User: The target is a bacterial flavodoxin-like domain-containing protein, and the binder is a nanobody.

Target sequence: MNKVNIVYYTFTGNTLRMVKAFEKGLQEAGVPFKSYSVVELKNDDEAFDCEILALASPANQTEAIEKEYFQPFMKRNAERFKDKKIYLFGTFGWGTGLYMSHWIKEVEELGAKIVELPMACKGSPNSETKEKLQEIAKKIATM

Starting nanobody: QVQLVESGGGLVQPGRSLRLSCAASGYNFAIFDYAWYRQAPGKQRELVASIDPYGSTKYADSVKGRFTISRDNGKNTVYLQMNSLKPEDTAVYYCNVWKGRYWGQGTQVTVSS

Co-folded model of the target and the binder:
Amino acid sequence: MNKVNIVYYTFTGNTLRMVKAFEKGLQEAGVPFKSYSVVELKNDDEAFDCEILALASPANQTEAIEKEYFQPFMKRNAERFKDKKIYLFGTFGWGTGLYMSHWIKEVEELGAKIVELPMACKGSPNSETKEKLQEIAKKIATM
Amino acid sequence: QVQLVESGGGLVQPGRSLRLSCAASGYNFAIFDYAWYRQAPGKQRELVASIDPYGSTKYADSVKGRFTISRDNGKNTVYLQMNSLKPEDTAVYYCNVWKGRYWGQGTQVTVSS
């Protein structure tokens, strides 16, 4: 069983809905977890105190993660991602979700180990997307 | 949930062409890299071609100029066009997403007189 922490940003609530579905999967698996809003995060050390760190950011336009809080969080913690097991998810407004393609490449360049296919959802997550996030969370918790 | 299903293999004569298809489902197709690998009897599985979300491609030296990888995000499908086939191309061909993590079942290509 893996301790899983979540760092997220949400603007319209769509990413938070994904986070809640992911948390539900962790809860059903019976693993310890804690979620941190990147906006309110005071101590990065607490967020990284986990076996797997899930990161959830909406797109900033089409090709990047959220600009004001999440990009600086990644930059100031860049060295901590080396060999870190992570999972990536989030929402985008339009296009095909290429921001996630860029984010995947960036974290791999930092040396992170992405443990499962990242999920990028257009707009608000529907019931199928929430169910997939719950299943992914259970898989991550028990791998 | 993640499914990759290859098709289009078969028995063909040297110099002929085949087109392999890989239908993907269960995830957001457009954001990932895809690859074709092949494995001949008694050999290790080897990378044949890859394509990224922007359409940039890479090829093994043994297939350059003869094989073309492509993707259709509207059909959630990756293709391998194989021209000027040689007996050395005989193998089971596998579609891959996520750098060796998810594989299809494979489709046999046999090039023989």
């Amino acid at each position: 069983m893996n301790k899983v922490n979540i760092v997220y940003y949400t603007f319209t609530g769509n990413t938070l809905r994904m986070v809640k579905a992911f948390e539900k999967g962790l809860q059903e698996a019976g693993v310890p977890f804690k979620s941190y809003s990147v906006v309110e995060l005071k101590n990065d050390d607490e967020a990284f105190d986990c076996e797997i760190l899930a990161l959830a950011s909406p797109a900033n336009q089409t090709e990047a993660i959220e600009k004001e809080y999440f990009q600086p969080f990644m930059k100031r913690n860049a060295e901590r991602f080396k060999d870190k097991k992570i999972y990536l998810f989030g929402t985008f407004g339009w296009g095909t979700g290429l921001y996630m393609s860029h984010w995947i490449k960036e974290v791999e360049e930092l040396g992170a180990k992405i443990v499962e296919l990242p999920m990028a959802c257009k707009g608000s997550p529907n019931s199928e997307t929430k169910e997939k996030l719950q299943e992914i969370a259970k898989k991550i918790a028990t791998m | 949930q993640v499914q990759l299903v290859e098709s289009g293999g078969g028995l063909v004569q040297p110099g002929r062409s085949l087109r392999l298809s890989c239908a993907a489902s269960g995830y957001n197709f457009a954001i990932f890299d895809y690859a074709w690998y092949r494995q001949a009897p008694g050999k290790q599985r080897e990378l044949v071609a890859s394509i990224d979300p922007y359409g940039s491609t890479k090829y093994a030296d043994s297939v350059k100029g003869r094989f073309t990888i492509s993707r259709d995000n509207g059909k959630n499908t990756v293709y391998l066009q194989m021209n000027s086939l040689k007996p050395e191309d005989t193998a089971v061909y596998y579609c891959n997403v996520w750098k060796g993590r998810y594989w299809g079942q494979g489709t046999q290509v046999t090039v023989s007189s």

Where is the site?

Model: It spans the target's helical stretch from L98 to E108, the segment from I114 to A120, and neighbors including F92, T96, K132 and K139. Numbering is sequential along each chain, with no antibody scheme. All structures and binding effects here are model predictions, and experiments might disagree.

User: With the starting nanobody as the reference, what does G26A/N28T/I31D/Y102I do?

Model: In CDR1, G26 grazes target K132, N28 hydrogen-bonds to the A120 backbone, and I31 rests on G97 and M100. In CDR3, Y102 touches target L117 and hydrogen-bonds to E116 and K139. Predicted affinity falls sharply, and no reliable pose emerges. Putting a charge in I31's nonpolar spot may contribute.

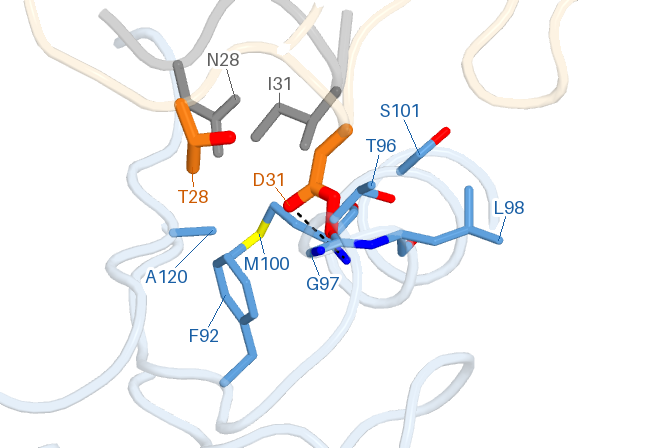
I31D and N28T near target G97, M100 and A120, with old side chains gray, new ones orange and target residues blue. Each close-up shows one of several predicted models, with close polar atoms joined by dashes; the text follows the consensus of the predictions, so the two can differ.

User: What about I31K/R101K?

Model: Alongside I31's contacts, R101 in CDR3 forms a salt bridge with target E116 and a hydrogen bond to the V115 backbone, but lies near positively charged K139. This candidate is far less likely to bind, by the model, and cannot be placed confidently. Position 31 may dislike either charge, though neither is tested alone.

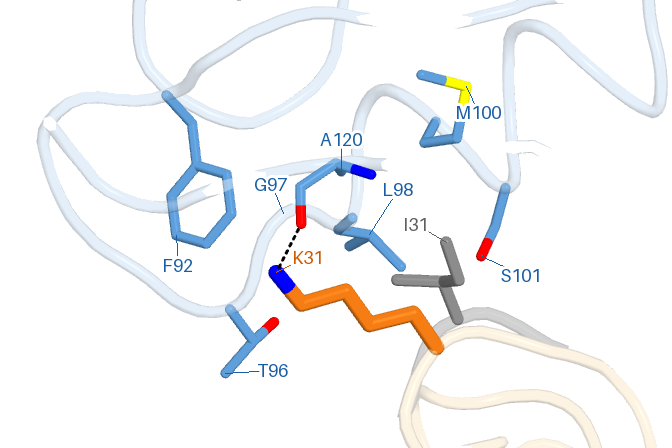
I31K beside target G97, M100 and S101.

User: And Y54W/R101F?

Model: Y54 in CDR2 leans on target L98 and hydrogen-bonds to H102, while R101 pairs with E116. Predicted affinity rises, making this the reference. W54 gives up the hydrogen bond but extends to target S101 and K105, and F101 lies along V115, E116 and L117. Broader packing and removing the repulsion from K139 may both help.

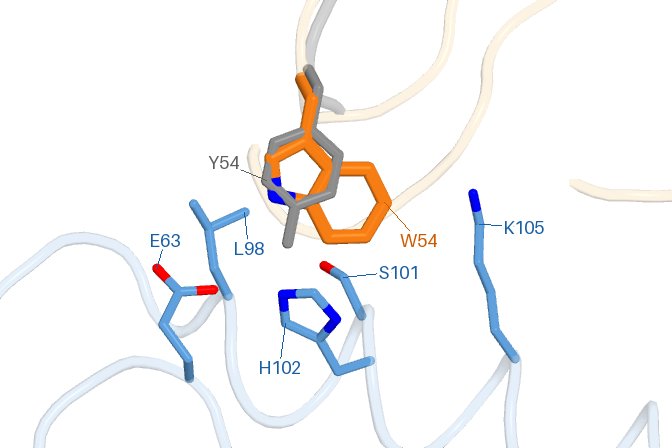
Y54W beside target L98, S101, H102 and K105.

User: How does A30G/W54D/K99S/F101R fare?

Model: A30 touches target T96, K99 forms a salt bridge with E108, and W54 and F101 make the contacts just described. The set is predicted to destabilize the complex greatly. The pose shifts: D54 hydrogen-bonds to target T96, R101 takes over E108, G30 only brushes T96 and S99 has no stable partner. The new polar contacts apparently cannot replace the aromatic packing.

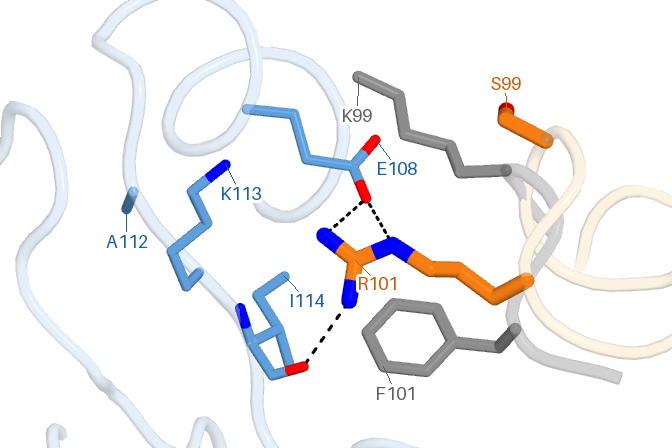
F101R and K99S near target E108 and I114, with the old binder overlaid on the candidate's pose.

User: What happens with G26Y/N28K/W54T/F101Y?

Model: G26's backbone hydrogen-bonds to target K132 and N28 to the T96 and A120 backbones, while W54 covers the helix and F101 covers V115 to L117. A much weaker binder is expected. With no dependable pose, the cause is unclear, though threonine offers far less surface than tryptophan.

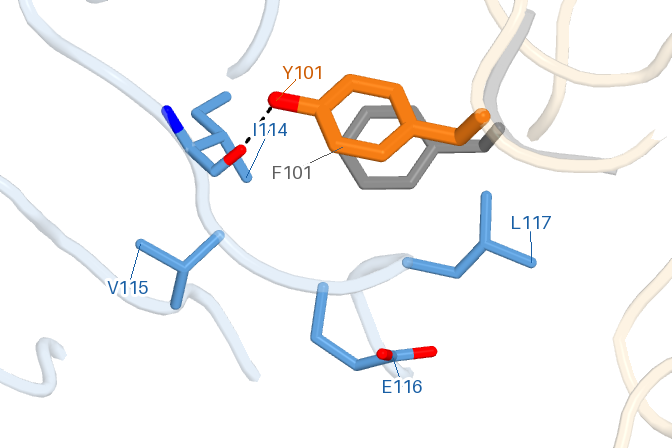
F101Y beside target V115, E116 and L117.

User: What about Y102E alone?

Model: Y102 lies against target E116 and L117 and hydrogen-bonds to E116 and K139. Predicted affinity falls. E102 holds no lasting contact, even with K139 available, and binder Y27 loses L117. Glutamate probably suffers from both losing the ring and facing negatively charged E116.

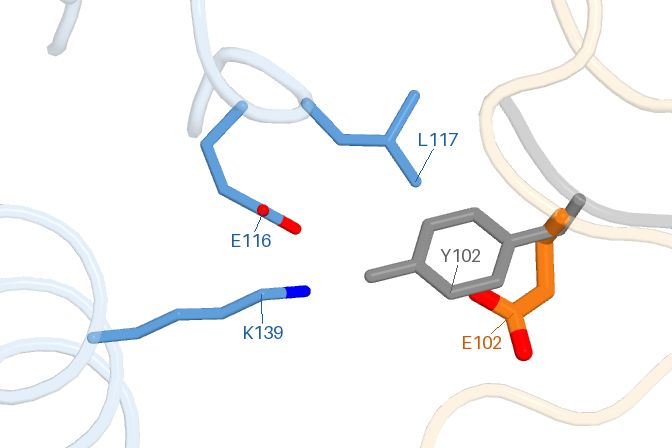
Y102E beside target E116, L117 and K139.

User: And I31V/P53H/K99R/F101L?

Model: I31 sits on target G97 and M100, P53 in CDR2 on S101, K99 at E108, and F101 along V115 to L117. By the model, binding becomes much less likely. V31, H53 and R99 keep those partners, but L101 loses its hold and W54 slips off target S101 and K105. Hydrophobicity alone may be insufficient at binder position 101.

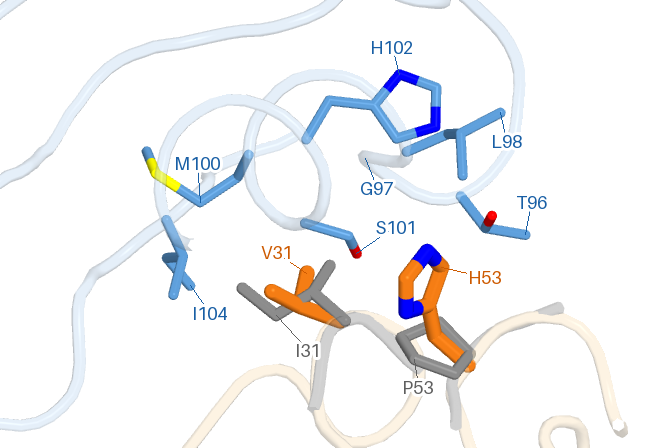
I31V and P53H near target G97, M100 and S101.

User: What does G26T do?

Model: G26 reaches target K132 through its backbone. Predicted affinity is about unchanged, so the reference stays. T26 loses that bond and skims L117, while binder Y27 moves from L117 to M119 and T129. The rearranged contacts seem to compensate.

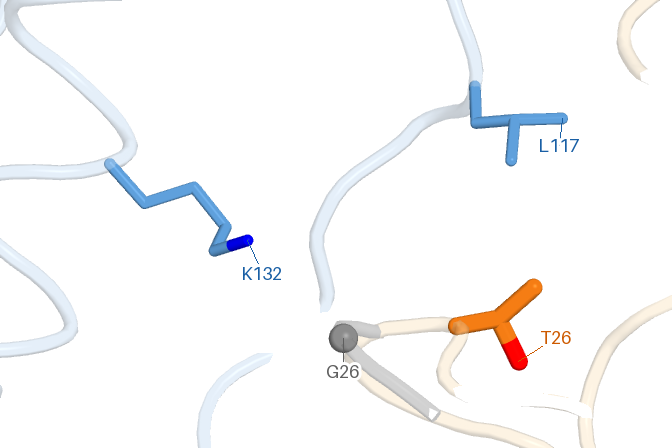
G26T near target L117 and K132.

User: And next door, Y27D?

Model: Y27 rests on target L117. The candidate is expected to bind about as well as the reference, which is kept. D27 forms a salt bridge with target K132, and binder V2 and V97 pick up L117, but G26 and N28 each lose a hydrogen bond. Gains and losses plausibly cancel.

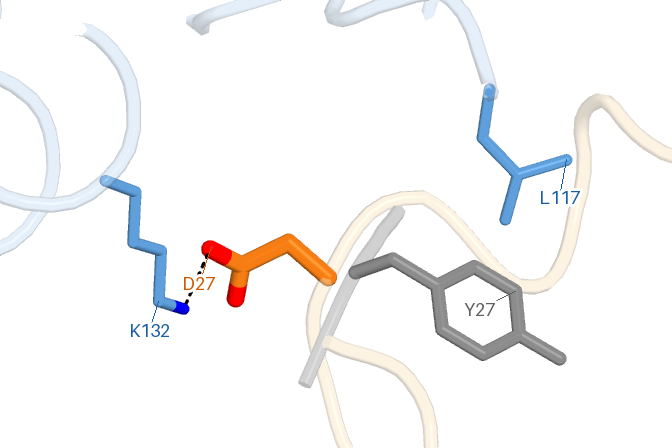
Y27D near target L117 and K132.

User: How about G26M?

Model: This replaces the glycine bonded to target K132. Predicted stability holds level, and the substitution is not kept. M26 merely grazes L117, and Y27 again moves to M119. As with threonine, the K132 bond appears dispensable.

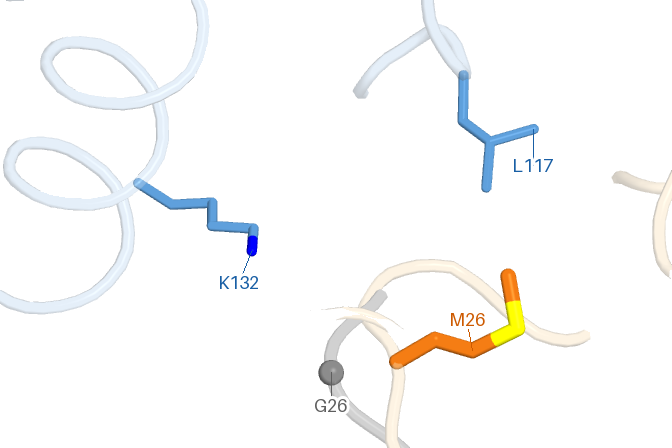
G26M near target L117 and K132.

User: What comes of P53L/F101N?

Model: P53 touches target S101, and F101 lies along V115 to L117. Predicted affinity drops steeply. L53 keeps its partner, but N101 finds none, and W54 loses target S101. Losing the phenyl ring is a likely cause, although the change at position 53 could also disturb CDR2.

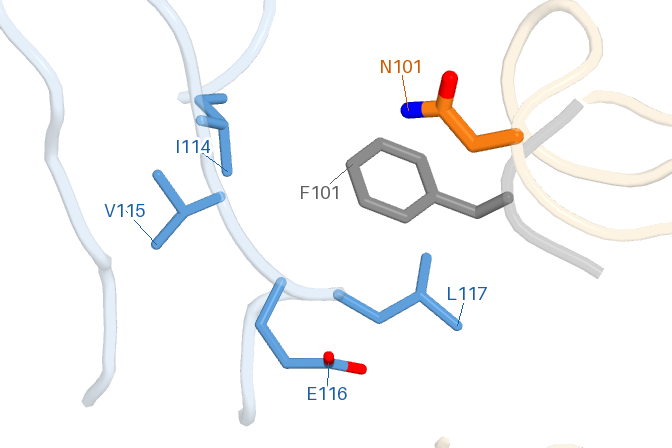
F101N beside target V115, E116 and L117.

User: What about F32L?

Model: F32 in CDR1 sits against target I104, L117 and P118. The substitution is predicted to destabilize the complex. L32 reaches only L117, and binder N28 loses its bond to A120. The smaller side chain seems to underfill this hydrophobic patch.

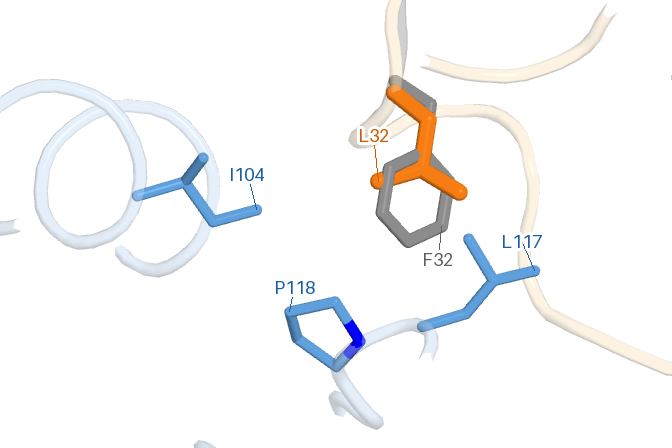
F32L beside target I104, L117 and P118.

User: And N28P/F32Y?

Model: N28 bonds to the target's T96 and A120 backbones, and F32 fills the patch just described. This is expected to be a weaker binder. P28 cannot donate hydrogen bonds and hardly reaches A120. Y32 keeps L117 and bonds to the P118 backbone but leaves I104. Either loss could be responsible.

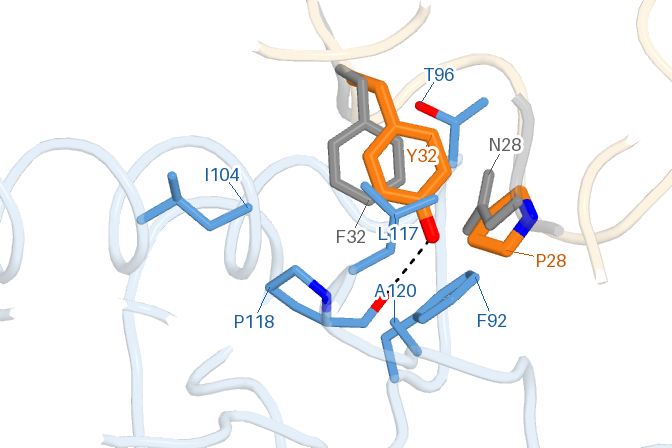
F32Y and N28P near target T96, I104, L117, P118 and A120.

User: How does F32I/Y102F compare?

Model: F32 contacts target I104, L117 and P118, while Y102 bonds to E116 and K139. The model makes binding less likely. I32 only brushes I104 and L117, and F102 keeps L117 but lacks the hydroxyl for hydrogen bonding. Both changes plausibly cost something.

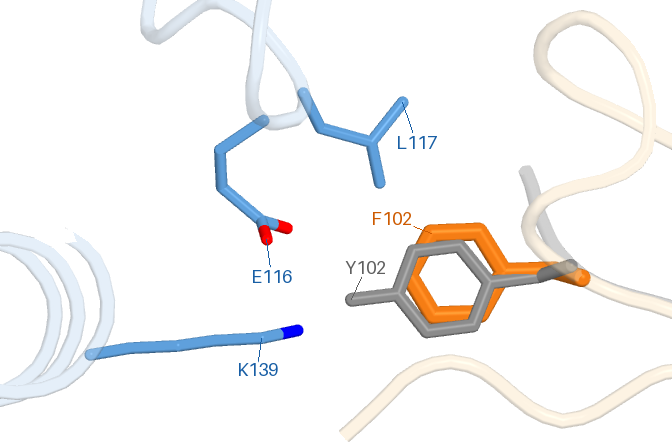
Y102F beside target E116, L117 and K139.

User: What does W98F do?

Model: W98 in CDR3 contacts target I104, E108, I114 and L117. It is predicted that the change stabilizes the complex, and this becomes the reference. F98 trades E108 for P118 and keeps the rest. The smaller ring probably fits this nonpolar surface better.

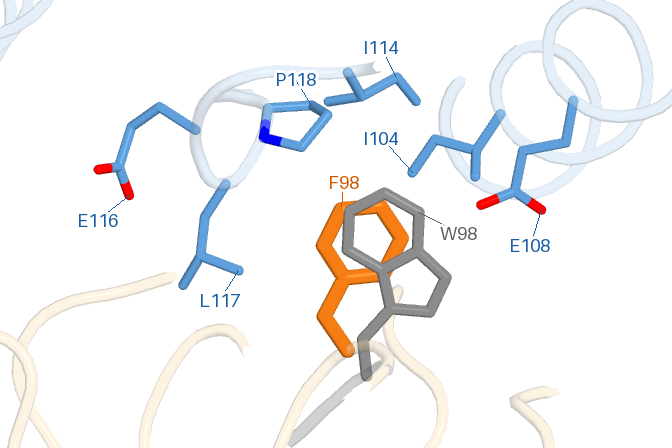
W98F among target I104, E108, I114, L117 and P118.

User: What about N28F/F32L/Y34H/K99R?

Model: N28 now bonds to the target's T96 backbone, F32 contacts I104, L117 and P118, Y34 has no regular partner, and K99 pairs with E108. A stronger binder is expected, and it becomes the reference. F28 settles against target F92 and A120, R99 keeps the salt bridge, and H34 makes no lasting contact. L32 holds only L117, but binder I31 gains P118. New packing may offset the cost F32L shows alone, though no substitution can be credited individually.

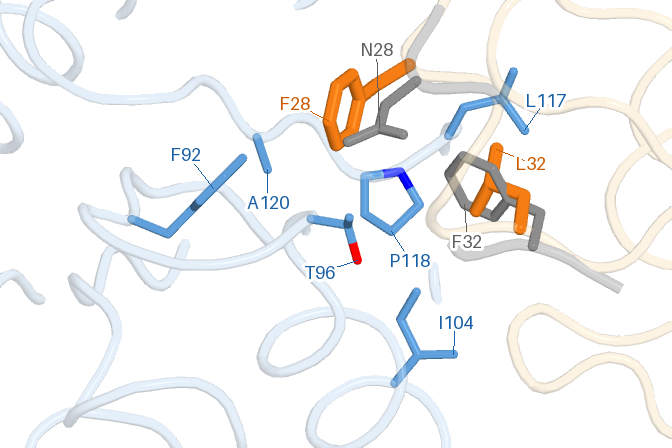
N28F and F32L near target F92, I104, L117, P118 and A120.

User: And R99W?

Model: R99 forms the salt bridge with target E108. Predicted affinity falls a long way. W99 finds no steady partner, and binder I31 loses P118. The positive charge probably matters here, and a bulky ring is no replacement.

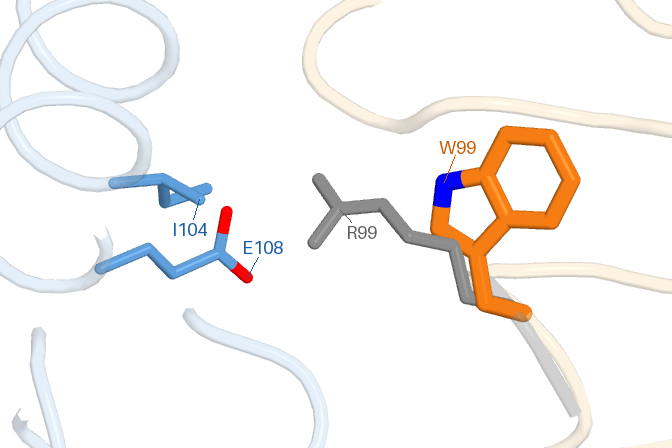
R99W near target I104 and E108.

User: Which design is best overall?

Model: The one carrying N28F/F32L/Y34H/Y54W/W98F/K99R/R101F. It has a confidently modelled interface and is expected to be a far stronger binder than the start.

Final nanobody: QVQLVESGGGLVQPGRSLRLSCAASGYFFAILDHAWYRQAPGKQRELVASIDPWGSTKYADSVKGRFTISRDNGKNTVYLQMNSLKPEDTAVYYCNVFRGFYWGQGTQVTVSS

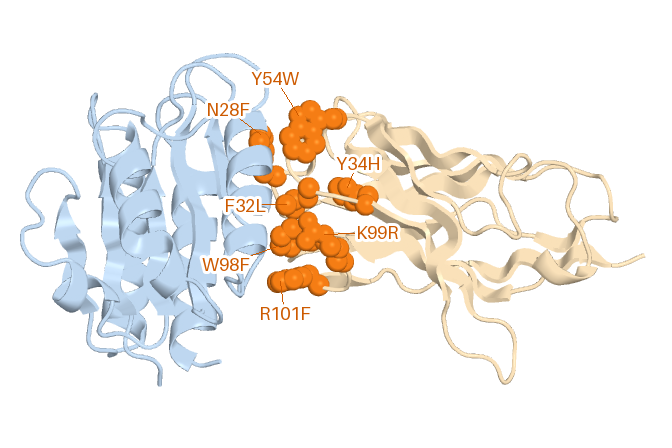
The whole final complex, with the target pale blue, the binder pale orange and side chains that differ from the start as orange spheres.

User: So what does this target want from a binder?

Model: The predictions favor broad nonpolar packing with a few well-placed polar contacts. Binder F98 suits the target's I104, I114, L117 and P118 surface better than tryptophan does. The best design also has F101 along target V115 to L117, W54 on the helix, F28 against F92 and A120, and I31 on G97 and M100, although none of these is tested alone. Binder position 99 favors a positive charge facing target E108, and position 102 a tyrosine that can both pack and hydrogen-bond to target E116 and K139.

Binder positions 26 and 27 tolerate the single substitutions tried, without predicted gain. The predictions argue against a charge at 31, small polar residues at 54, replacing F101, and removing the charge at 99 or the tyrosine at 102, though much of that evidence comes from combined substitutions. Shrinking F32 alone is also disfavored, and leucine there succeeds in the model only alongside other changes.